Biochemist: What surface does this minibinder cover on its target, a bacterial heavy-metal-associated domain-containing protein?
Target: MNDTALKNKVIQTLLDIIPHLEIAHHIPGRIRLRISFSGIESLQGVDLGNHVNQIPGILSVRVNALALSAVVEYDPERLDPGLWEALAGLKDRPEQTKEVVDRLLALWG
Starting binder: SEEDEADDDLPGGATPKSVLRLLREARKAIRKQGKMSPISVDYLNQLAAVVIPQEKFSEEAREVARQLKREKDGKKKFRLLERLIELLEQ

This is the structural model for those sequences.
């Protein structure tokens, strides 16, 4: 898989999981997410940690499937904390998807 | 601090409140699907296994968790899920 196909796969994976996520707690550099149970079921066989770790600026992803939660640590100088908030808000503002995807693509740029 | 959001560290850190939240999530998904999926079965068995050995849960709750874990019929298993939720709400 070439670099363009990889980043497109990562972005598509993110867009697929966002409707199932809510931000439980967020400070610059660390975000705690709640994952719905239906979200866990719909993501069968998807390695979320593997795809999310490909995003520039991500330092670690720890998923606890039994507790329906995940913690993401990232470099706030490379990955703008506001981008996380924008991603989480896409289910309420889907018209902003292109703008947010463009911001994600810029991380590789 | 919101202990359910920050410190979800099952199994030994489980509380009636944290387990209740997770059981309610499973109940919601099963109701939406209209059936007890294999993933739901496995998840409920894992949650029951957290409850069974811990004295912080009532003996009635622990007994219902044992029944829930061993029950193979989806409809009976769902009723046991509902009963466990009721016990933890007390």
């Amino acid at each position: 898989m070439n670099d363009t196909a990889l980043k497109n796969k990562v972005i598509q994976t993110l867009l697929d999981i966002i409707p199932h996520l809510e931000i439980a707690h967020h400070i610059p550099g660390r975000i705690r997410l709640r994952i719905s149970f239906s979200g866990i079921e719909s993501l069968q066989g998807v390695d979320l940690g593997n795809h999310v770790n490909q995003i520039p600026g991500i330092l670690s992803v720890r998923v606890n499937a039994l507790a329906l939660s995940a913690v993401v640590e990232y470099d706030p100088e490379r990955l703008d904390p506001g981008l996380w908030e924008a991603l989480a808000g896409l289910k309420d503002r889907p018209e902003q998807t292109k703008e947010v995807v463009d911001r994600l693509l810029a991380l590789w740029g | 601090s919101e202990e359910d959001e920050a410190d979800d560290d099952l199994p030994g850190g489980a509380t009636p409140k944290s387990v209740l939240r997770l059981l309610r999530e499973a109940r919601k998904a099963i109701r939406k699907q209209g059936k007890m999926s294999p993933i739901s079965v496995d998840y409920l068995n894992q949650l029951a296994a957290v409850v069974i050995p811990q004295e912080k849960f009532s003996e009635e709750a622990r007994e219902v968790a044992r029944q829930l874990k061993r029950e193979k019929d989806g409809k009976k298993k769902f009723r046991l899920l509902e009963r466990l939720i009721e016990l933890l709400e007390q």

Structural biologist: Binder helices 2 and 3 cover a hydrophobic patch of target F37, L66, A67 and L68, bordered by E41 and a strand carrying R32 and R34. All structures and binding effects here are computed, not measured. Each mutant is compared with the parent, the best design so far.

Biochemist: Take binder mutations E5→D/A6→E/I39→A/Y43→L. In helix 3, I39 meets target E41 and Q44, while Y43 covers F37, L66 and L68.

Structural biologist: Predicted affinity falls. A39 hardly reaches the target and L43 keeps only F37, so the smaller side chains probably leave the patch underfilled.

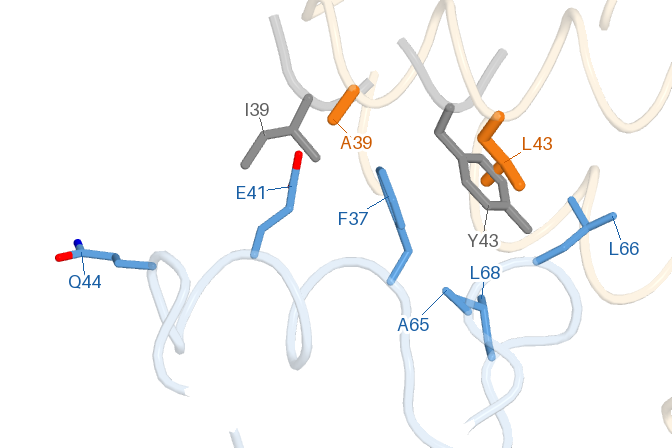
Y43→L and I39→A near target F37, E41, L66 and L68, with old side chains gray, new ones orange and target residues blue. Here and below, any dashes link polar atoms that lie close in one sampled model; the text follows the consensus of the predictions, so the two can differ.

Biochemist: And D4→A/I39→F/S40→A/R79→A? Binder S40 only grazes target F37 and E41, and R79 contacts nothing.

Structural biologist: Predicted affinity rises, making this the parent. F39 spans target F37, I40, E41 and Q44, while binder A40 and A26 settle against F37. Extra nonpolar burial plausibly helps, though no mutation is isolated.

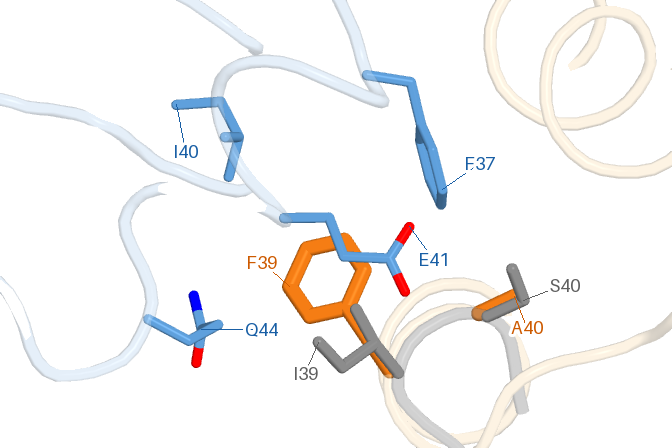
I39→F and S40→A beside target F37, I40, E41 and Q44.

Biochemist: What about E3→K/D8→I/R21→A/Y43→T? Binder R21 and Y43 hydrogen-bond to the target backbone at A67 and L66, respectively.

Structural biologist: Predicted affinity is much lower. Both bonds vanish and T43 touches only F37, which likely loosens the hold on the L66–L68 stretch.

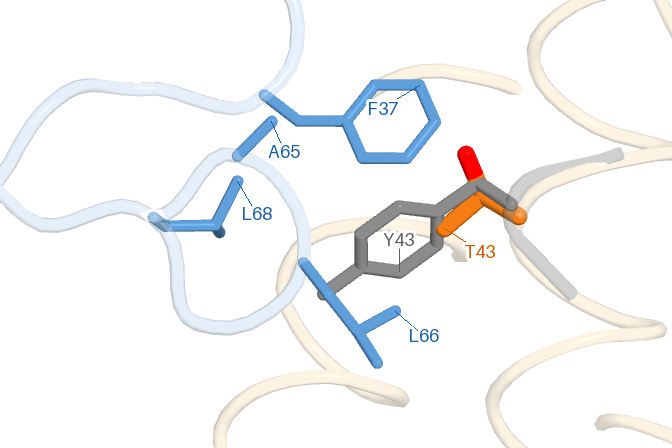
Y43→T near target F37, L66 and L68.

Biochemist: In L22→K/E25→L/A40→S/Q46→D, helix 2 residues L22 and E25 both start against target L68.

Structural biologist: It underperforms in silico. Both replacements keep those contacts, but S40 barely reaches target F37. Placing lysine's charge against a hydrophobic surface may also cost something.

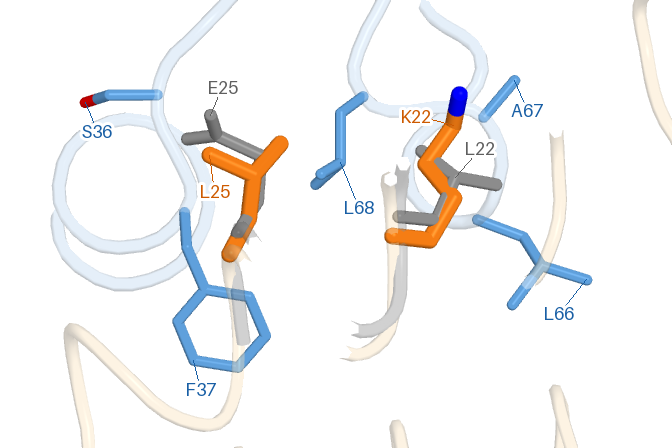
L22→K and E25→L near target A67 and L68.

Biochemist: How about D7→A/A29→G/Q33→K/Y43→W? Binder A29 and Y43 touch target F37, and Q33 hydrogen-bonds to E41.

Structural biologist: This is predicted to stabilize the complex and becomes the parent. W43 covers target F37, L66 and L68 and hydrogen-bonds to the A65 backbone, while K33 forms a salt bridge with E41. The broader ring and the charge pair could both contribute, despite G29 losing most of its contact.

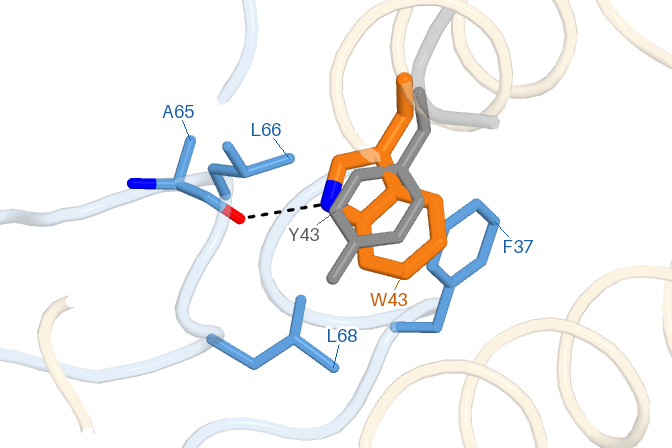
Y43→W against target F37, A65, L66 and L68.

Biochemist: Consider D8→F/L22→I/A26→Y/F39→Q. Binder D8 skims target A67, while A26 and F39 both touch F37.

Structural biologist: Predicted affinity drops sharply. F8 finds target A24, R32 and S69, but Q39 barely makes contact and W43 leaves L66 and L68. The new contacts apparently cannot offset a displaced core.

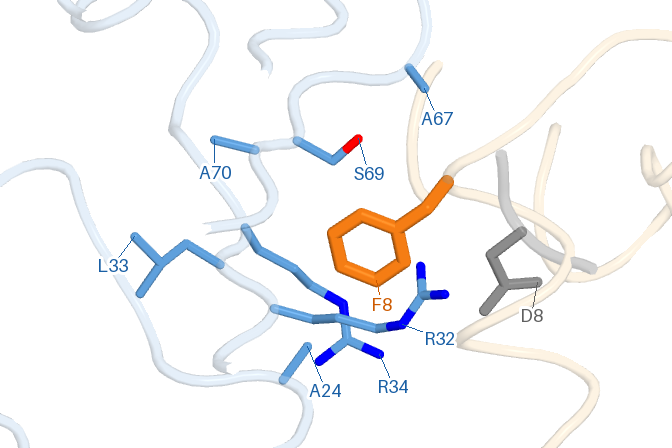
D8→F near target A24, R32 and S69, with the parent overlaid on the mutant's pose.

Biochemist: And E2→I/E5→D/A26→V/A40→I? In helix 1, E5 lies against target H25 and R32, while A26 and A40 flank F37.

Structural biologist: It is expected to reduce affinity, even though D5 pairs with target R30 and R32. V26 and I40 still touch F37, but their branched side chains may crowd it.

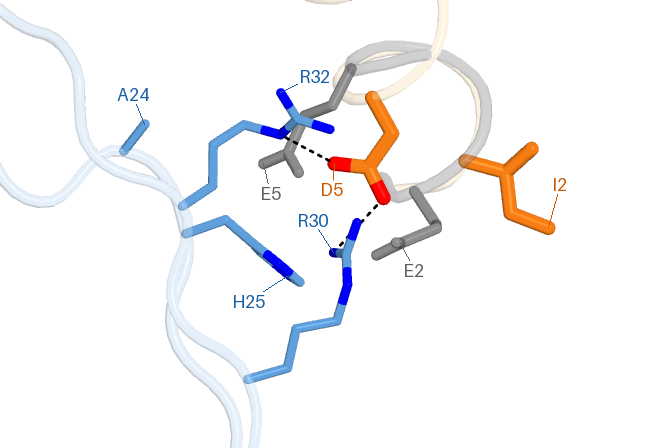
E5→D and E2→I near target H25, R30 and R32.

Biochemist: What happens with E2→R/E5→V/E25→D/A26→D? Binder E25 and A26 rest on target L68 and F37, respectively.

Structural biologist: Predicted affinity plunges, and no reliable binding arrangement emerges. Burying aspartate against target F37 is a plausible cause, but there are no trustworthy contacts to check.

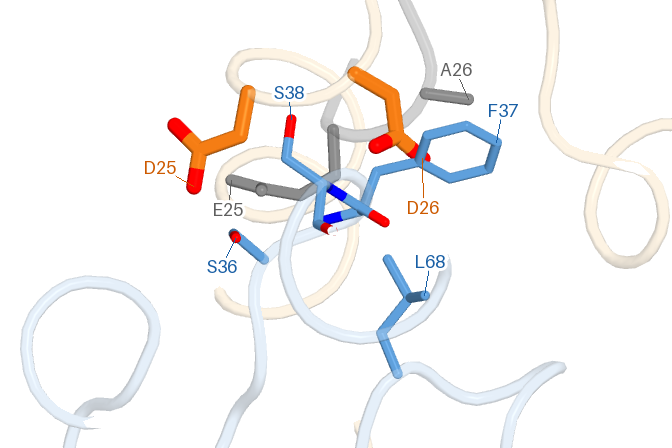
A26→D and E25→D near target F37 and L68, overlaid on the parent's pose.

Biochemist: Take E5→S/R21→E/L22→A/S37→D. Binder R21 and L22 meet target A67, and the loop residue S37 hydrogen-bonds to target E41.

Structural biologist: Predicted affinity is lower. S5 and E21 disengage, A22 only brushes target L68, and D37 puts a negative charge beside E41. Lost packing and repulsion probably add up.

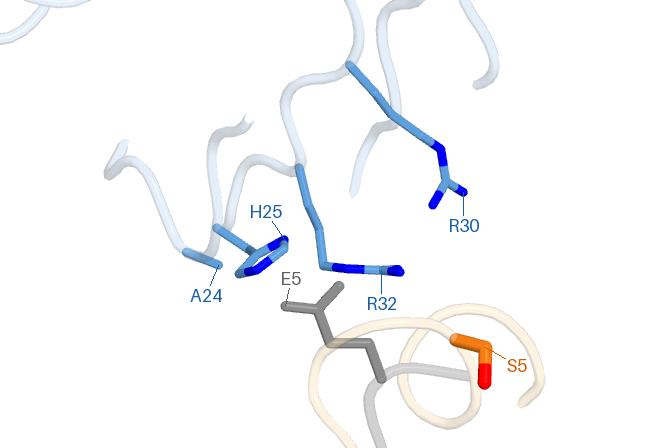
E5→S near target H25 and R32.

Biochemist: And E2→W/L22→W/A26→V/A40→F? Binder L22 lies on target A67 and L68, with both alanines on F37.

Structural biologist: This is predicted to destabilize the complex severely, leaving the binder's placement uncertain. Three enlarged side chains may overfill the interface.

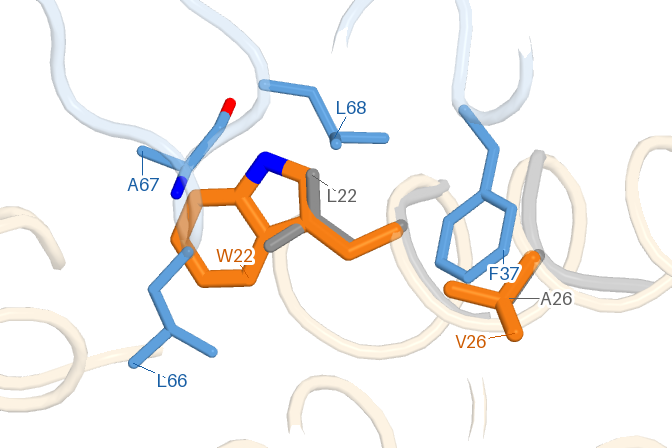
L22→W and A26→V near target F37, A67 and L68, overlaid on the parent's pose.

Biochemist: How does E5→P/E25→D/A26→L/Q46→E fare? Binder E25 touches target L68, and Q46 touches L66.

Structural biologist: It underperforms in silico. D25 gains a hydrogen bond to the target F37 backbone, but P5 disengages and binder R21 loses its bond to A67. Leucine at 26 may shift helix 2.

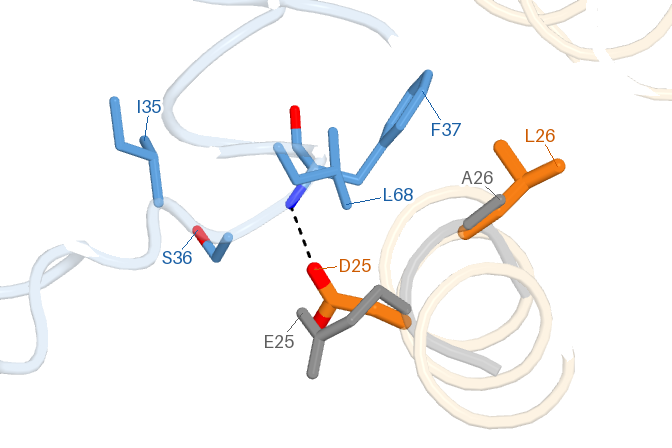
E25→D and A26→L near target S36, F37 and L68.

Biochemist: What about D8→Q/A26→G/F39→Y/A40→V? The last three positions all contact target F37.

Structural biologist: Predicted affinity falls. G26 nearly loses F37, Y39 drops target I40, and binder K33 no longer lies against E41. Even modest changes seem to disturb this fit.

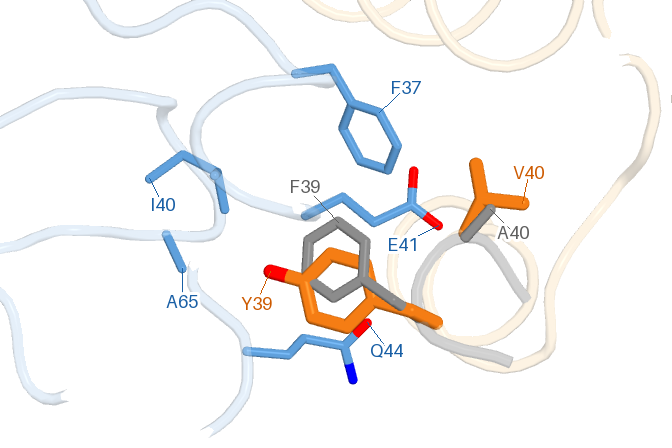
F39→Y and A40→V beside target F37, I40 and E41.

Biochemist: In E2→R/E5→Q/E25→Y/A40→Q, binder E5 starts on target H25 and R32, E25 on L68, and A40 on F37.

Structural biologist: The combination is expected to reduce affinity. Y25 adds target R34 and Q40 hydrogen-bonds to E41, but Q5 barely reaches R32 and binder R21 loses its backbone bond. The gains apparently don't cover the losses.

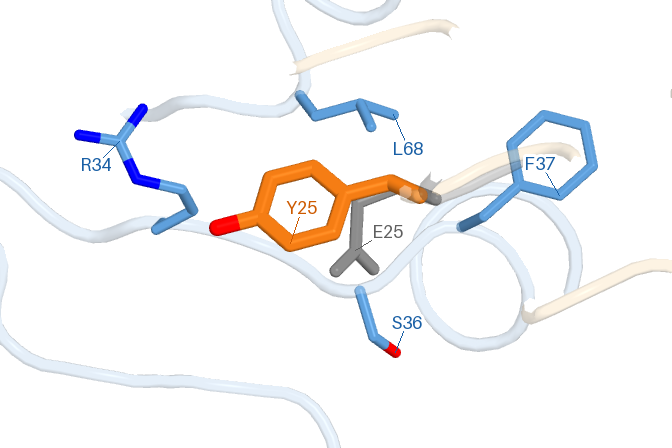
E25→Y near target R34 and L68.

Biochemist: Consider D9→F/L22→F/S37→K/F39→V. Binder D9 forms a salt bridge with target R32, and F39 spans F37 to Q44.

Structural biologist: Predicted affinity is far lower, with no dependable model of the complex. Removing a charge pair and a well-seated ring together might explain it.

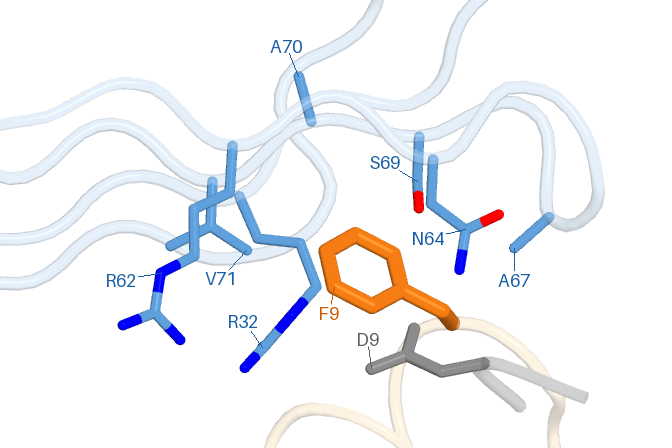
D9→F near target R32, N64 and S69.

Biochemist: And E5→V/L22→Q/A26→V/A40→D? Binder L22 and A40 sit on target L68 and F37, respectively.

Structural biologist: Predicted affinity falls steeply, and the binding geometry is unresolved. Glutamine and aspartate would be costly to shed water from in this nonpolar patch, though that reason is only an inference.

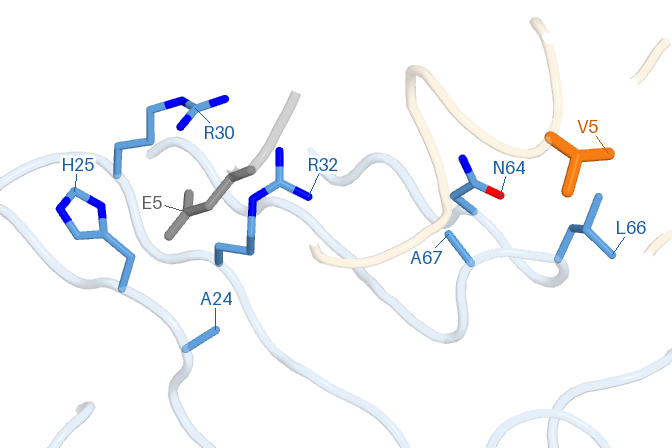
E5→V near target H25 and R32, overlaid on the parent's pose.

Biochemist: Take E5→D/F39→I/A40→Q/W43→Q. Binder F39, A40 and W43 surround target F37.

Structural biologist: It underperforms badly in silico. Q43 hydrogen-bonds to the target backbone but stops packing against L66 and L68, I39 loses F37, and binder K33 loses its salt bridge. New polar contacts, including D5 with target R30 and R32, seem a poor substitute.

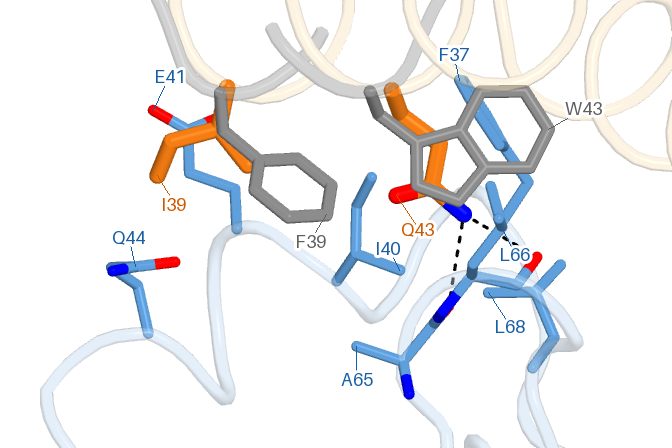
W43→Q and F39→I near target F37, L66 and L68.

Biochemist: What of E2→D/F39→I/A40→Q/W43→Y? In the parent, W43 also bonds to the target A65 backbone.

Structural biologist: Predicted affinity is again much lower. Y43 covers the patch, bonding to target L66 instead, yet I39 misses F37 and the K33 salt bridge breaks. That suggests a ring at 43 cannot rescue the shared F39→I/A40→Q pair.

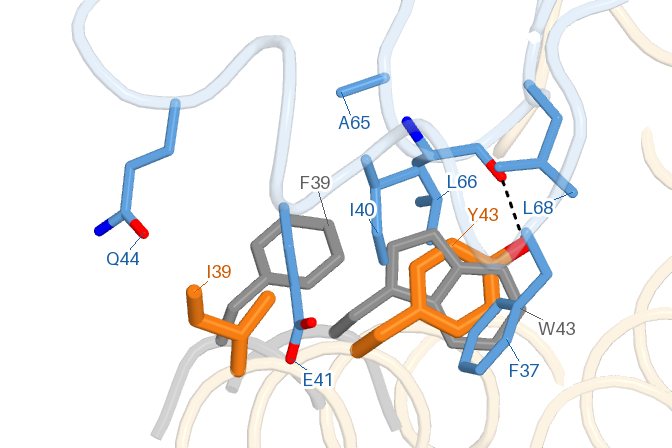
W43→Y and F39→I near target F37, L66 and L68.

Biochemist: And A4→D/L22→E/F39→A/W43→Y? Binder A4 is free, while L22, F39 and W43 line the target's hydrophobic patch.

Structural biologist: This is predicted to destabilize the complex greatly. E22 pairs with target R34 but leaves L68, and A39 hardly touches anything. Y43 keeps its coverage, so lost packing at 22 and 39 is the likelier cause.

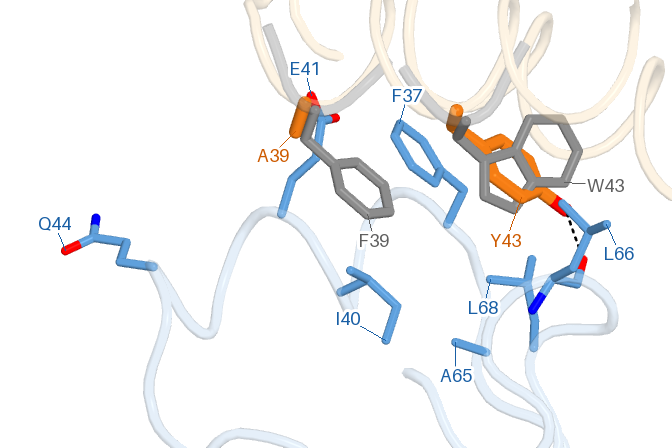
W43→Y and F39→A near target F37, E41 and L66.

Biochemist: How about D9→Y/L22→I/E25→Y/A26→V? Binder D9 pairs with target R32, and its backbone bonds to N64. The other three lie on the patch.

Structural biologist: Predicted affinity drops markedly. Helix 2 keeps its packing, but Y9 loses both interactions and binder R21 loses its bond to target A67. Those polar anchors probably matter.

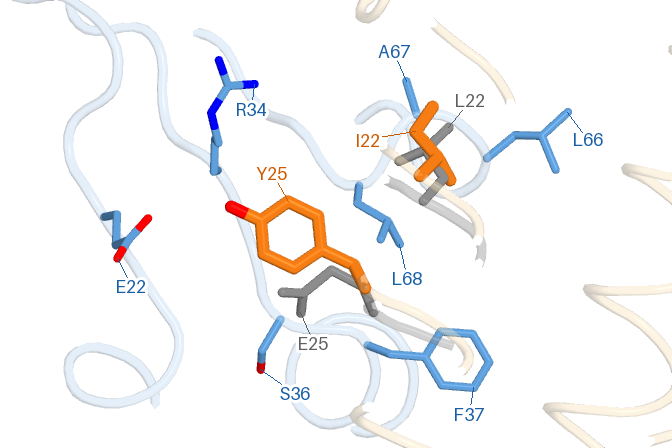
E25→Y and L22→I near target R34, A67 and L68.

Biochemist: Which design comes out best overall?

Structural biologist: The one combining D4→A/I39→F/S40→A/R79→A with D7→A/A29→G/Q33→K/Y43→W. Its predicted affinity is far higher than the starting binder's, and its interface is modelled with confidence.
Final binder: SEEAEAADDLPGGATPKSVLRLLREARKGIRKKGKMSPFAVDWLNQLAAVVIPQEKFSEEAREVARQLKREKDGKKKFALLERLIELLEQ

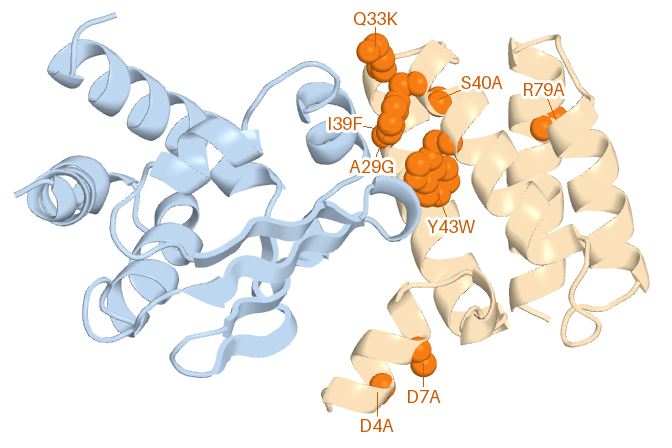
The final complex, with the target pale blue, the binder pale orange and side chains that differ from the start as orange spheres.

Biochemist: So what does this target want from a binder?

Structural biologist: The predictions favor close nonpolar packing on target F37 and L66–L68. That means aromatic rings at binder F39 and W43, small alanines at 26 and 40, and leucines at 10, 22 and 47. Around the rim, they favor binder K33 and S37 facing target E41, D9 facing R32, and R21 bonded to the A67 backbone.

They disfavor shrinking 39 or 43, adding bulk or charge at 22, 26 or 40, and trading central packing for peripheral salt bridges. Because every mutant changes several residues at once, these preferences are inferred from patterns rather than isolated effects.